Mutational study of a nanobody against a Sander lucioperca pyrin domain-containing protein

This site poses a problem of mixed chemistry. On the pyrin domain-containing protein of Sander lucioperca, a tryptophan and a tyrosine lie among acidic side chains and exposed loop backbone, so a binder must cover aromatic rings without stranding the polar groups beside them. All structures and binding effects described here are computed, not measured.

Target sequence: MEIPRKVVLGILDDLGADDFEEFKWHLQGVLNDFPAIPKSKLENENRVKTVNTMFQTYGKDTTKVTKIVLENMYQNELAQKLSETMNE

Starting nanobody: EVQLVESGGGLVQAGGSLRLSCAASGSFDDDSLNRWYRQAPGKQRELVASILGRGIKTYVDSVKGRFTISRDNAENTLYLQMNSLKPEDTAVYYCWDAKAGYNRVEYWGQGTQVTVSS

Here is the predicted structure of the unmutated complex.
Amino acid sequence: MEIPRKVVLGILDDLGADDFEEFKWHLQGVLNDFPAIPKSKLENENRVKTVNTMFQTYGKDTTKVTKIVLENMYQNELAQKLSETMNE
Amino acid sequence: EVQLVESGGGLVQAGGSLRLSCAASGSFDDDSLNRWYRQAPGKQRELVASILGRGIKTYVDSVKGRFTISRDNAENTLYLQMNSLKPEDTAVYYCWDAKAGYNRVEYWGQGTQVTVSS
Repeated sequence: MEIPRKVVLGILDDLGADDFEEFKWHLQGVLNDFPAIPKSKLENENRVKTVNTMFQTYGKDTTKVTKIVLENMYQNELAQKLSETMNE
Repeated sequence: EVQLVESGGGLVQAGGSLRLSCAASGSFDDDSLNRWYRQAPGKQRELVASILGRGIKTYVDSVKGRFTISRDNAENTLYLQMNSLKPEDTAVYYCWDAKAGYNRVEYWGQGTQVTVSS
């Protein structure tokens, strides 16, 4: 659990401020079959707190959700980096 | 259901400019993510530009410095100002809309043709 958490946080740290706001925007809607996170749990939240909220919501699927959001943002290099780091 | 109608396309000489408009039947607001996509003959549809919130704007590298996305929430209209047009910009341009929220639905316009002659 600690290693996936650090990997996801590293990905979010590689997003600029504007891209991080878009990342949080995507989490507010249903992603494939994964539930939405309410706006109130994401607005004004930093990257660390956002990762915590994602793990509370998605558990073991957090890295999968992270990849879906990055692909929806056309952040394909970061999505590939995540897959390579997690060995899928 | 939101309907999106693009206009402003046409034939233009290389180096010229066009301004595309996308009128929405619903309202745009700060929670709207809006995009322009384009599709050239024989190619996959590609992202051109995005706007979120009060002016968070992103662009594909090939149009940076030449294209500007903007949104007028009072008129429910999305714009794409295209300057220094190149033949490679020839495509059908599509307006796209999605709202924040639990049941997110994407809406697409019918597209407007942009043709850039050399």

Numbering runs sequentially along each chain and follows no antibody scheme. In the starting model, the target's helical W25 is surrounded by binder L33 (CDR1), L52 (CDR2), and A98, A100 and R104 (CDR3). Target Y74, in a loop, meets binder R35 and framework residues Y37 and L47. Each mutant is made from, and compared with, the best design so far, and only improvements are carried forward.

Carrying R35G, the binder is predicted to bind the target less readily. In CDR1, R35 forms a salt bridge with target E22, hydrogen-bonds to the backbone of target N72 and lies against target Y74. Glycine has no side chain to do this work, which probably explains the decline, although the mutant cannot be placed reliably.

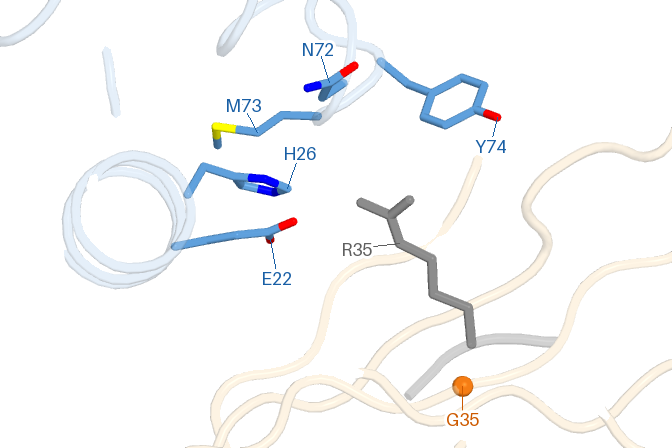
R35G beside target E22, N72 and Y74, with the old side chain gray, the new residue orange and target residues blue. Only one of the repeated predictions is pictured each time, with dashes for its possible hydrogen bonds; the text counts only contacts that most of the models share.

When G55R and Y102R are introduced, predicted binding improves. Position 55 in CDR2 makes no lasting contact before or after. In CDR3, R102 keeps the backbone-to-backbone hydrogen bond that tyrosine makes with target V30, while its packing moves from V30 to target A36. Added positive charge may suit this acidic site, but neither mutation is tested separately. Both are kept.

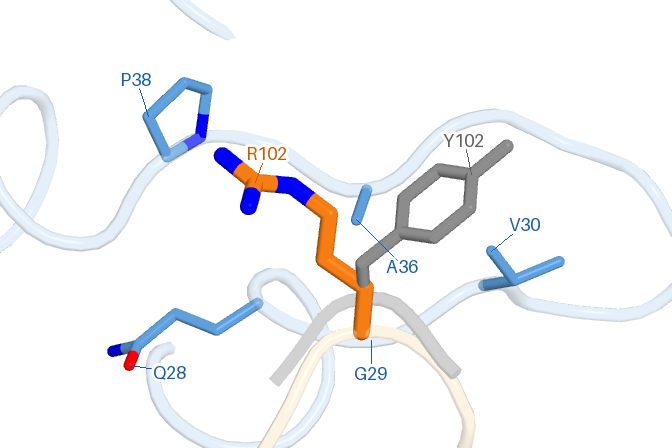
Y102R beside target G29, V30 and A36.

Here A98V sharply lowers predicted binding. Alanine at this CDR3 position only grazes target W25, and the valine mutant has no dependable placement. The contacts do not explain the loss.

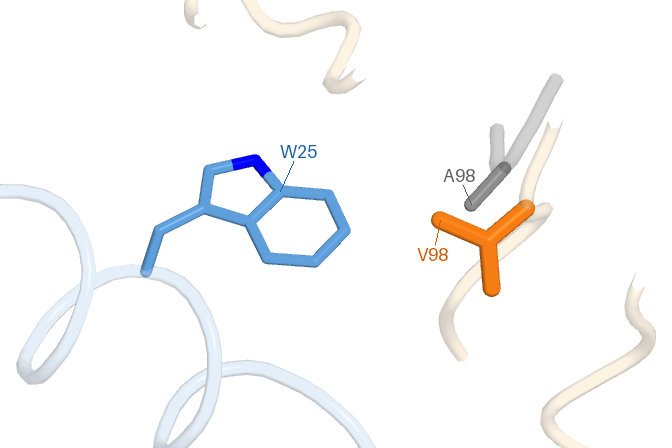
A98V beside target W25.

For the mutant combining K57I, A98V and E106D, computed affinity improves. V98 now rests against target W25, offering the indole ring more nonpolar surface than alanine does. Neither position 57 in CDR2 nor position 106 in CDR3 steadily touches the target, before or after. Since A98V alone is unfavorable, one or both companions seem to accommodate it, perhaps by adjusting the loops. All three are retained.

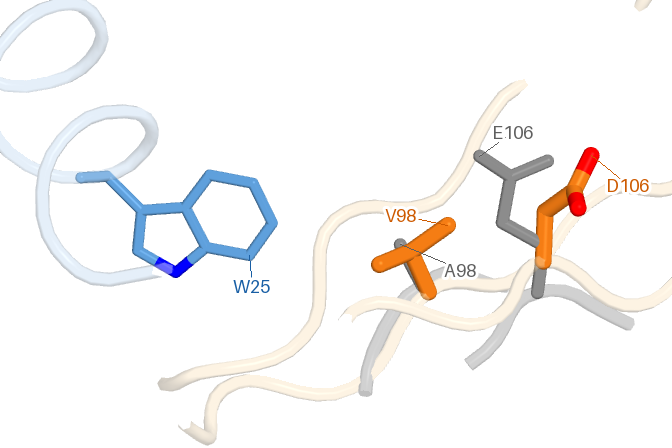
A98V and E106D, with target W25.

With D31Q in place, the binder is expected to bind much worse. D31 in CDR1 makes a backbone hydrogen bond to target W25 and a salt bridge with target K39. Glutamine is longer and neutral, so it gives up the charge pairing and may also disturb the loop's shape. The modelled complex is too uncertain to separate these effects.

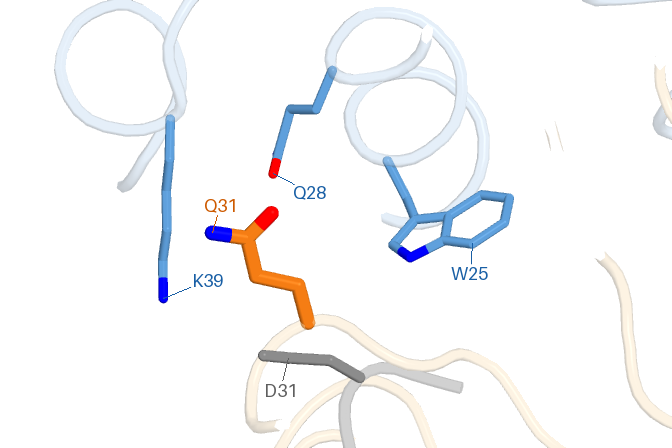
D31Q beside target W25, Q28 and K39.

According to the prediction, R102Y makes the binder far worse at holding the target. R102 hydrogen-bonds to target V30 through the backbone, and the reversion leaves no well-defined complex. Tyrosine makes that same bond in the starting design, so the bond alone is no explanation. Arginine's advantage in this background may come from its charge or its influence on CDR3 conformation.

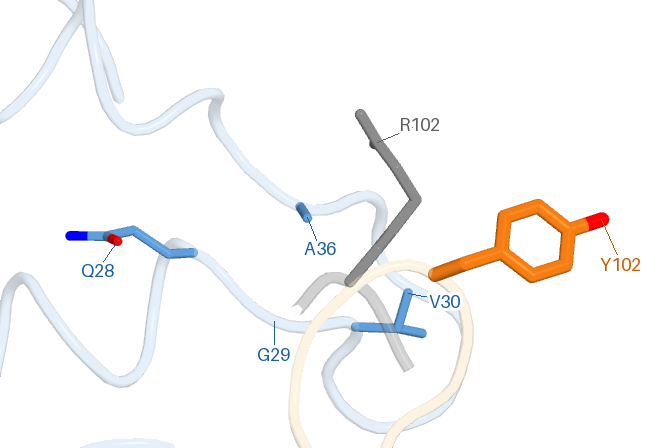
R102Y beside target G29, V30 and A36.

Given D31S and L33K, the binder is predicted to bind far less readily. Serine cannot reproduce the salt bridge from binder D31 to target K39, and lysine puts a charge where binder L33 lays a nonpolar surface on target W25. Either CDR1 change could be responsible, and the mutant's position on the target is unresolved.

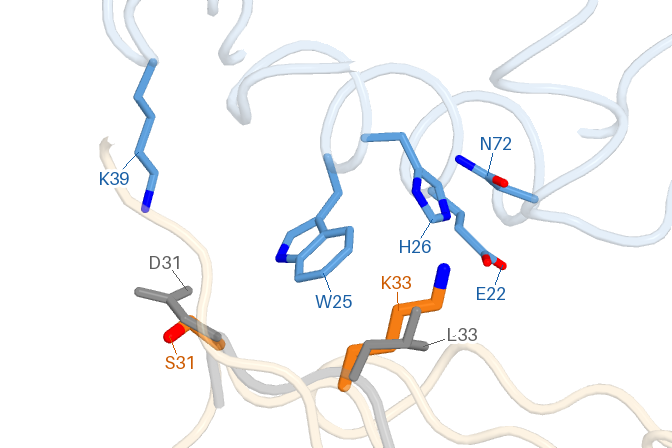
L33K and D31S laid onto the earlier design's pose, near target E22, W25 and K39.

When A100M, R102H and N103L enter the best design so far, modelled binding is greatly weakened. Beforehand, binder A100 and N103 lightly brush target W25 and V30, respectively, and R102 bonds to the V30 backbone. No trustworthy arrangement emerges afterward. Methionine may crowd the tryptophan, and histidine largely removes the charge at 102, but the effects of these CDR3 mutations cannot be separated.

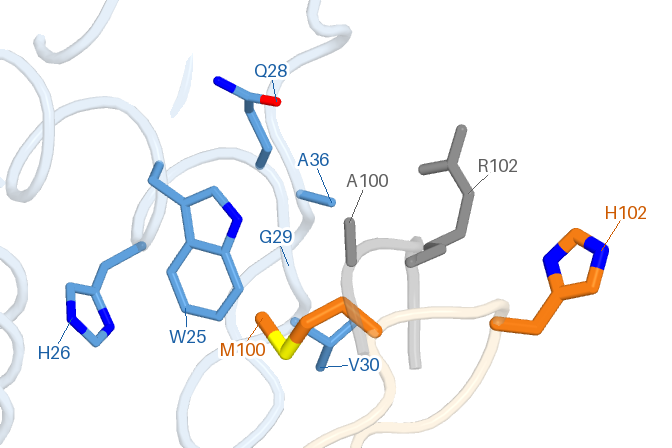
A100M and R102H superimposed on the earlier design's pose, near target W25, V30 and A36.

Together, R35E and L52F steeply lower predicted binding. Glutamate replaces the binder's partner for target E22 with a like charge, which would be expected to repel it. Phenylalanine adds a rigid ring where binder L52 fits against target E22 and W25. Charge reversal is a plausible cause, but with the new contacts undetermined, crowding may also contribute.

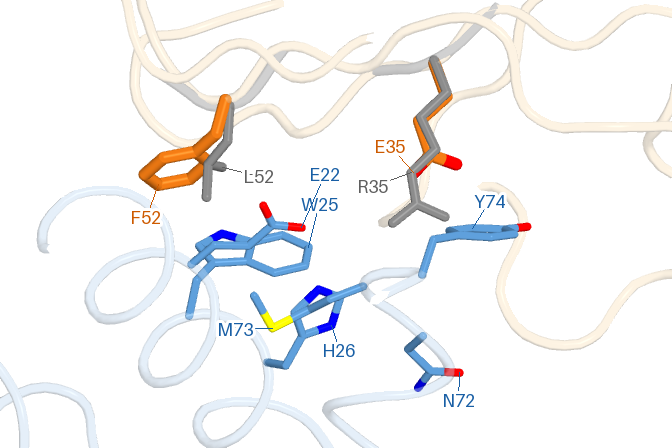
R35E and L52F laid onto the earlier design's pose, near target E22, W25 and Y74.

For the V98L mutant, computed affinity improves. Leucine, like valine, packs against target W25, but it reaches farther and branches farther from the backbone, which may let it fit the ring more comfortably. The salt bridge between binder D31 and target K39 disappears despite the gain, suggesting that this pairing is dispensable here. L98 is carried forward.

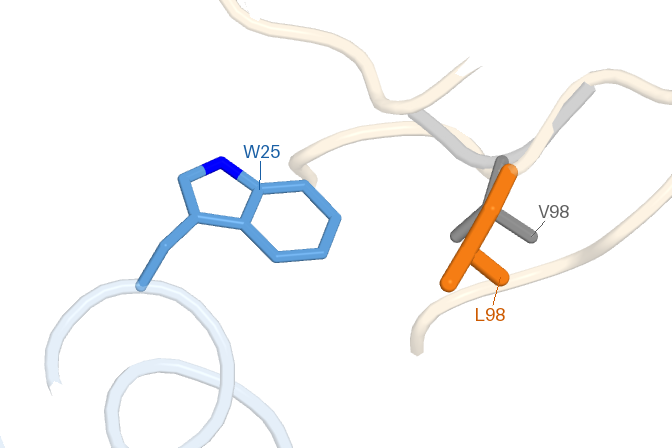
V98L beside target W25.

With R55S, L98A and R104Y in place, much poorer binding is expected. Alanine cuts back the side chain that covers target W25 from position 98. Tyrosine replaces binder R104, which hydrogen-bonds to the W25 backbone and lies along target W25 and G29, while R55 has no stable contact to lose. The mutant cannot be placed with confidence, and reduced coverage of the tryptophan is a likely reason.

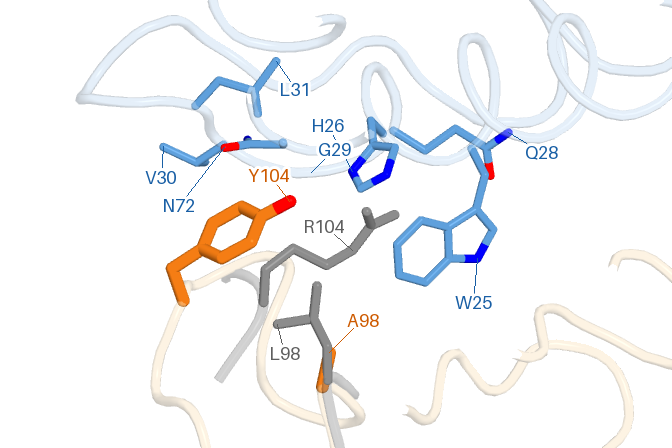
R104Y and L98A superimposed on the earlier design's pose, near target W25, H26 and G29.

In the prediction, L33R and I56T leave the binder far less able to hold the target. Binder L33 contacts target W25, and I56 in CDR2 contacts target D18, but the mutant's contacts are uncertain. Both mutations make nonpolar positions more polar. As with lysine earlier, a charge at 33 may suit the site poorly, though neither charged residue is tested alone.

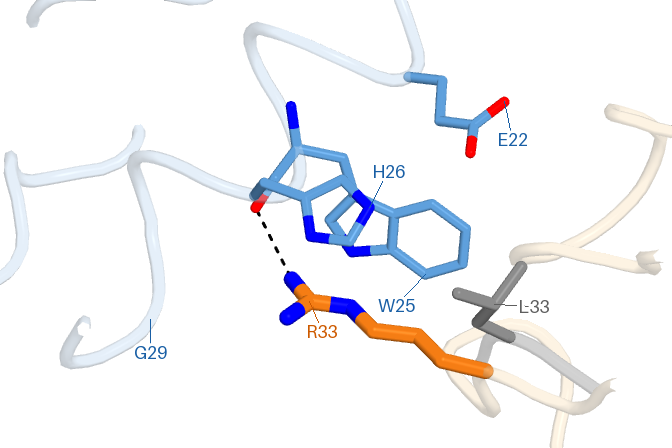
L33R beside target E22, W25 and H26.

Bearing D31A, S32Q and N103K, the binder is predicted to bind much less readily. D31 supplies a backbone hydrogen bond to target W25, while binder S32 and N103 only skim target W25 and V30, respectively. Alanine could in principle keep a backbone bond, so these contacts hardly explain why no clear complex results. A change in loop shape is one possibility.

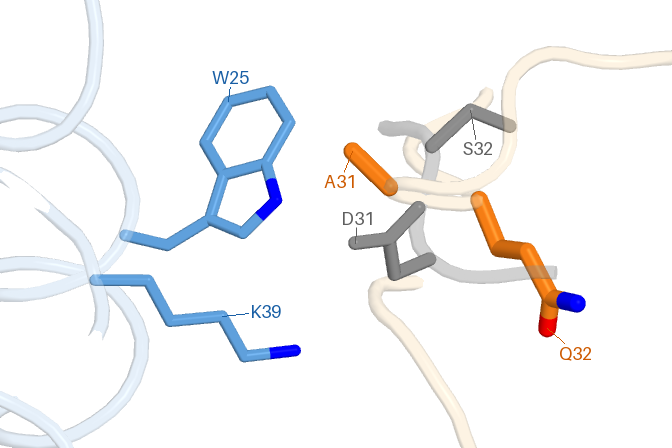
D31A and S32Q laid onto the earlier design's pose, near target W25 and K39.

When D31I and R35V are introduced, computed binding is severely weakened. Both put branched, nonpolar side chains into CDR1, and the binding geometry becomes uncertain. Valine cannot supply arginine's polar bonds to target E22 and N72, consistent with the glycine result, and isoleucine may distort the backbone that bonds to target W25.

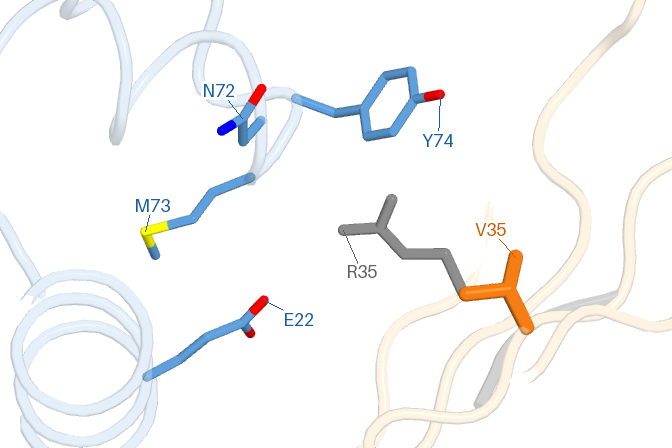
R35V superimposed on the earlier design's pose, near target E22, N72 and Y74.

Here A100L with R102K greatly lowers predicted binding. Where alanine touches only target W25, leucine also reaches target Q28 and G29, but the binder shifts. K102 merely grazes target V30, without the backbone hydrogen bond, and binder R104 loses its bond to W25 and its packing against W25 and G29. The larger residue at 100 may push CDR3 out of position, although lysine could contribute. Contacts gained at one residue can thus come with losses at its neighbors.

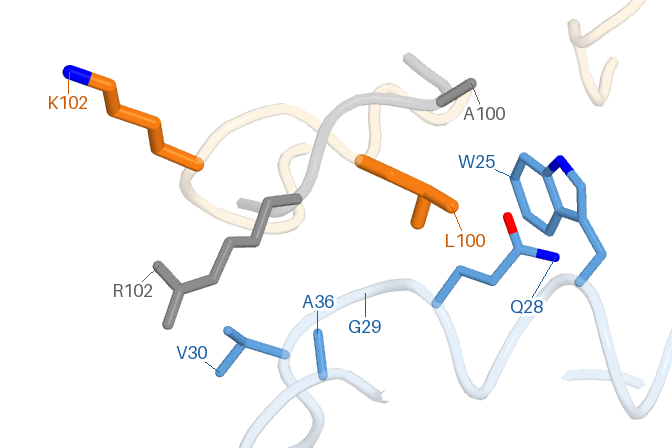
A100L and R102K beside target W25, Q28, G29 and V30.

For the mutant with R35H, R102F and R104W, modelled affinity declines sharply. Aromatic rings replace the binder arginines that engage target E22, N72 and Y74 (from 35), V30 (from 102), and W25 and G29 (from 104). The model settles on no reliable orientation, perhaps because rings cannot match arginine's combination of charge, flexible reach and hydrogen bonding.

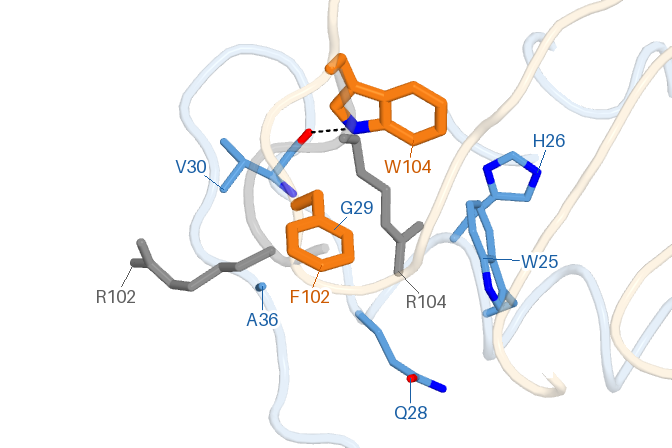
R104W and R102F beside target W25, G29 and V30.

With R35F, R102Q and R104T in place, the binder is expected to bind far worse. Phenylalanine cannot pair with target E22, glutamine removes the charge beside target V30, and threonine is probably too short to span target W25 and G29. The new interface is undefined. That different replacements at the same positions fare similarly points to the loss of the arginines, without singling one out.

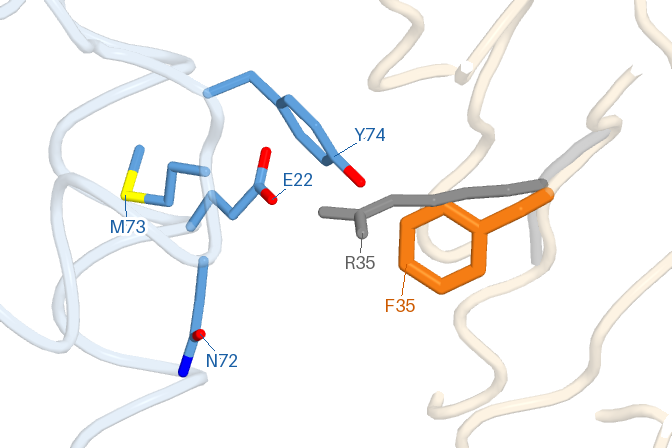
R35F laid onto the earlier design's pose, near target E22, N72 and Y74.

The best design overall is the one obtained with V98L. It differs from the start by G55R, K57I, A98L, Y102R and E106D, and it is predicted to bind far better, through a confidently modelled interface.

Final nanobody: EVQLVESGGGLVQAGGSLRLSCAASGSFDDDSLNRWYRQAPGKQRELVASILGRRIITYVDSVKGRFTISRDNAENTLYLQMNSLKPEDTAVYYCWDLKAGRNRVDYWGQGTQVTVSS

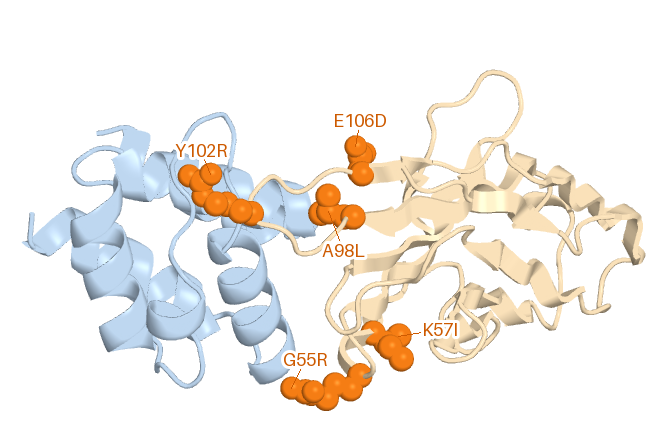
The final complex, with the target pale blue, the binder pale orange and side chains that differ from the start as orange spheres.

The predictions favor a binder that surrounds target W25 with aliphatic side chains: leucines at 33, 52 and 98, and a small alanine at 100. Around this core they favor arginine at binder 35 to engage target E22, N72 and Y74, at 104 to lie along W25 and bond to its backbone, and at 102, where the main chain pairs with target V30. Aspartate is preferred at binder 31, apparently for more than its salt bridge. Binder Y37 and L47 cover target Y74 but are untested, and binder I56 rests on target D18.

The predictions disfavor removing R35, D31 or R102. On the weaker evidence of combined mutations, they also disfavor positive charge at 33, bulk at 100 and replacement of R104. Finally, the benefit of a larger residue at 98 appears to depend on positions 57 or 106, so residues with no steady target contact are best kept together with the interface changes they accompany.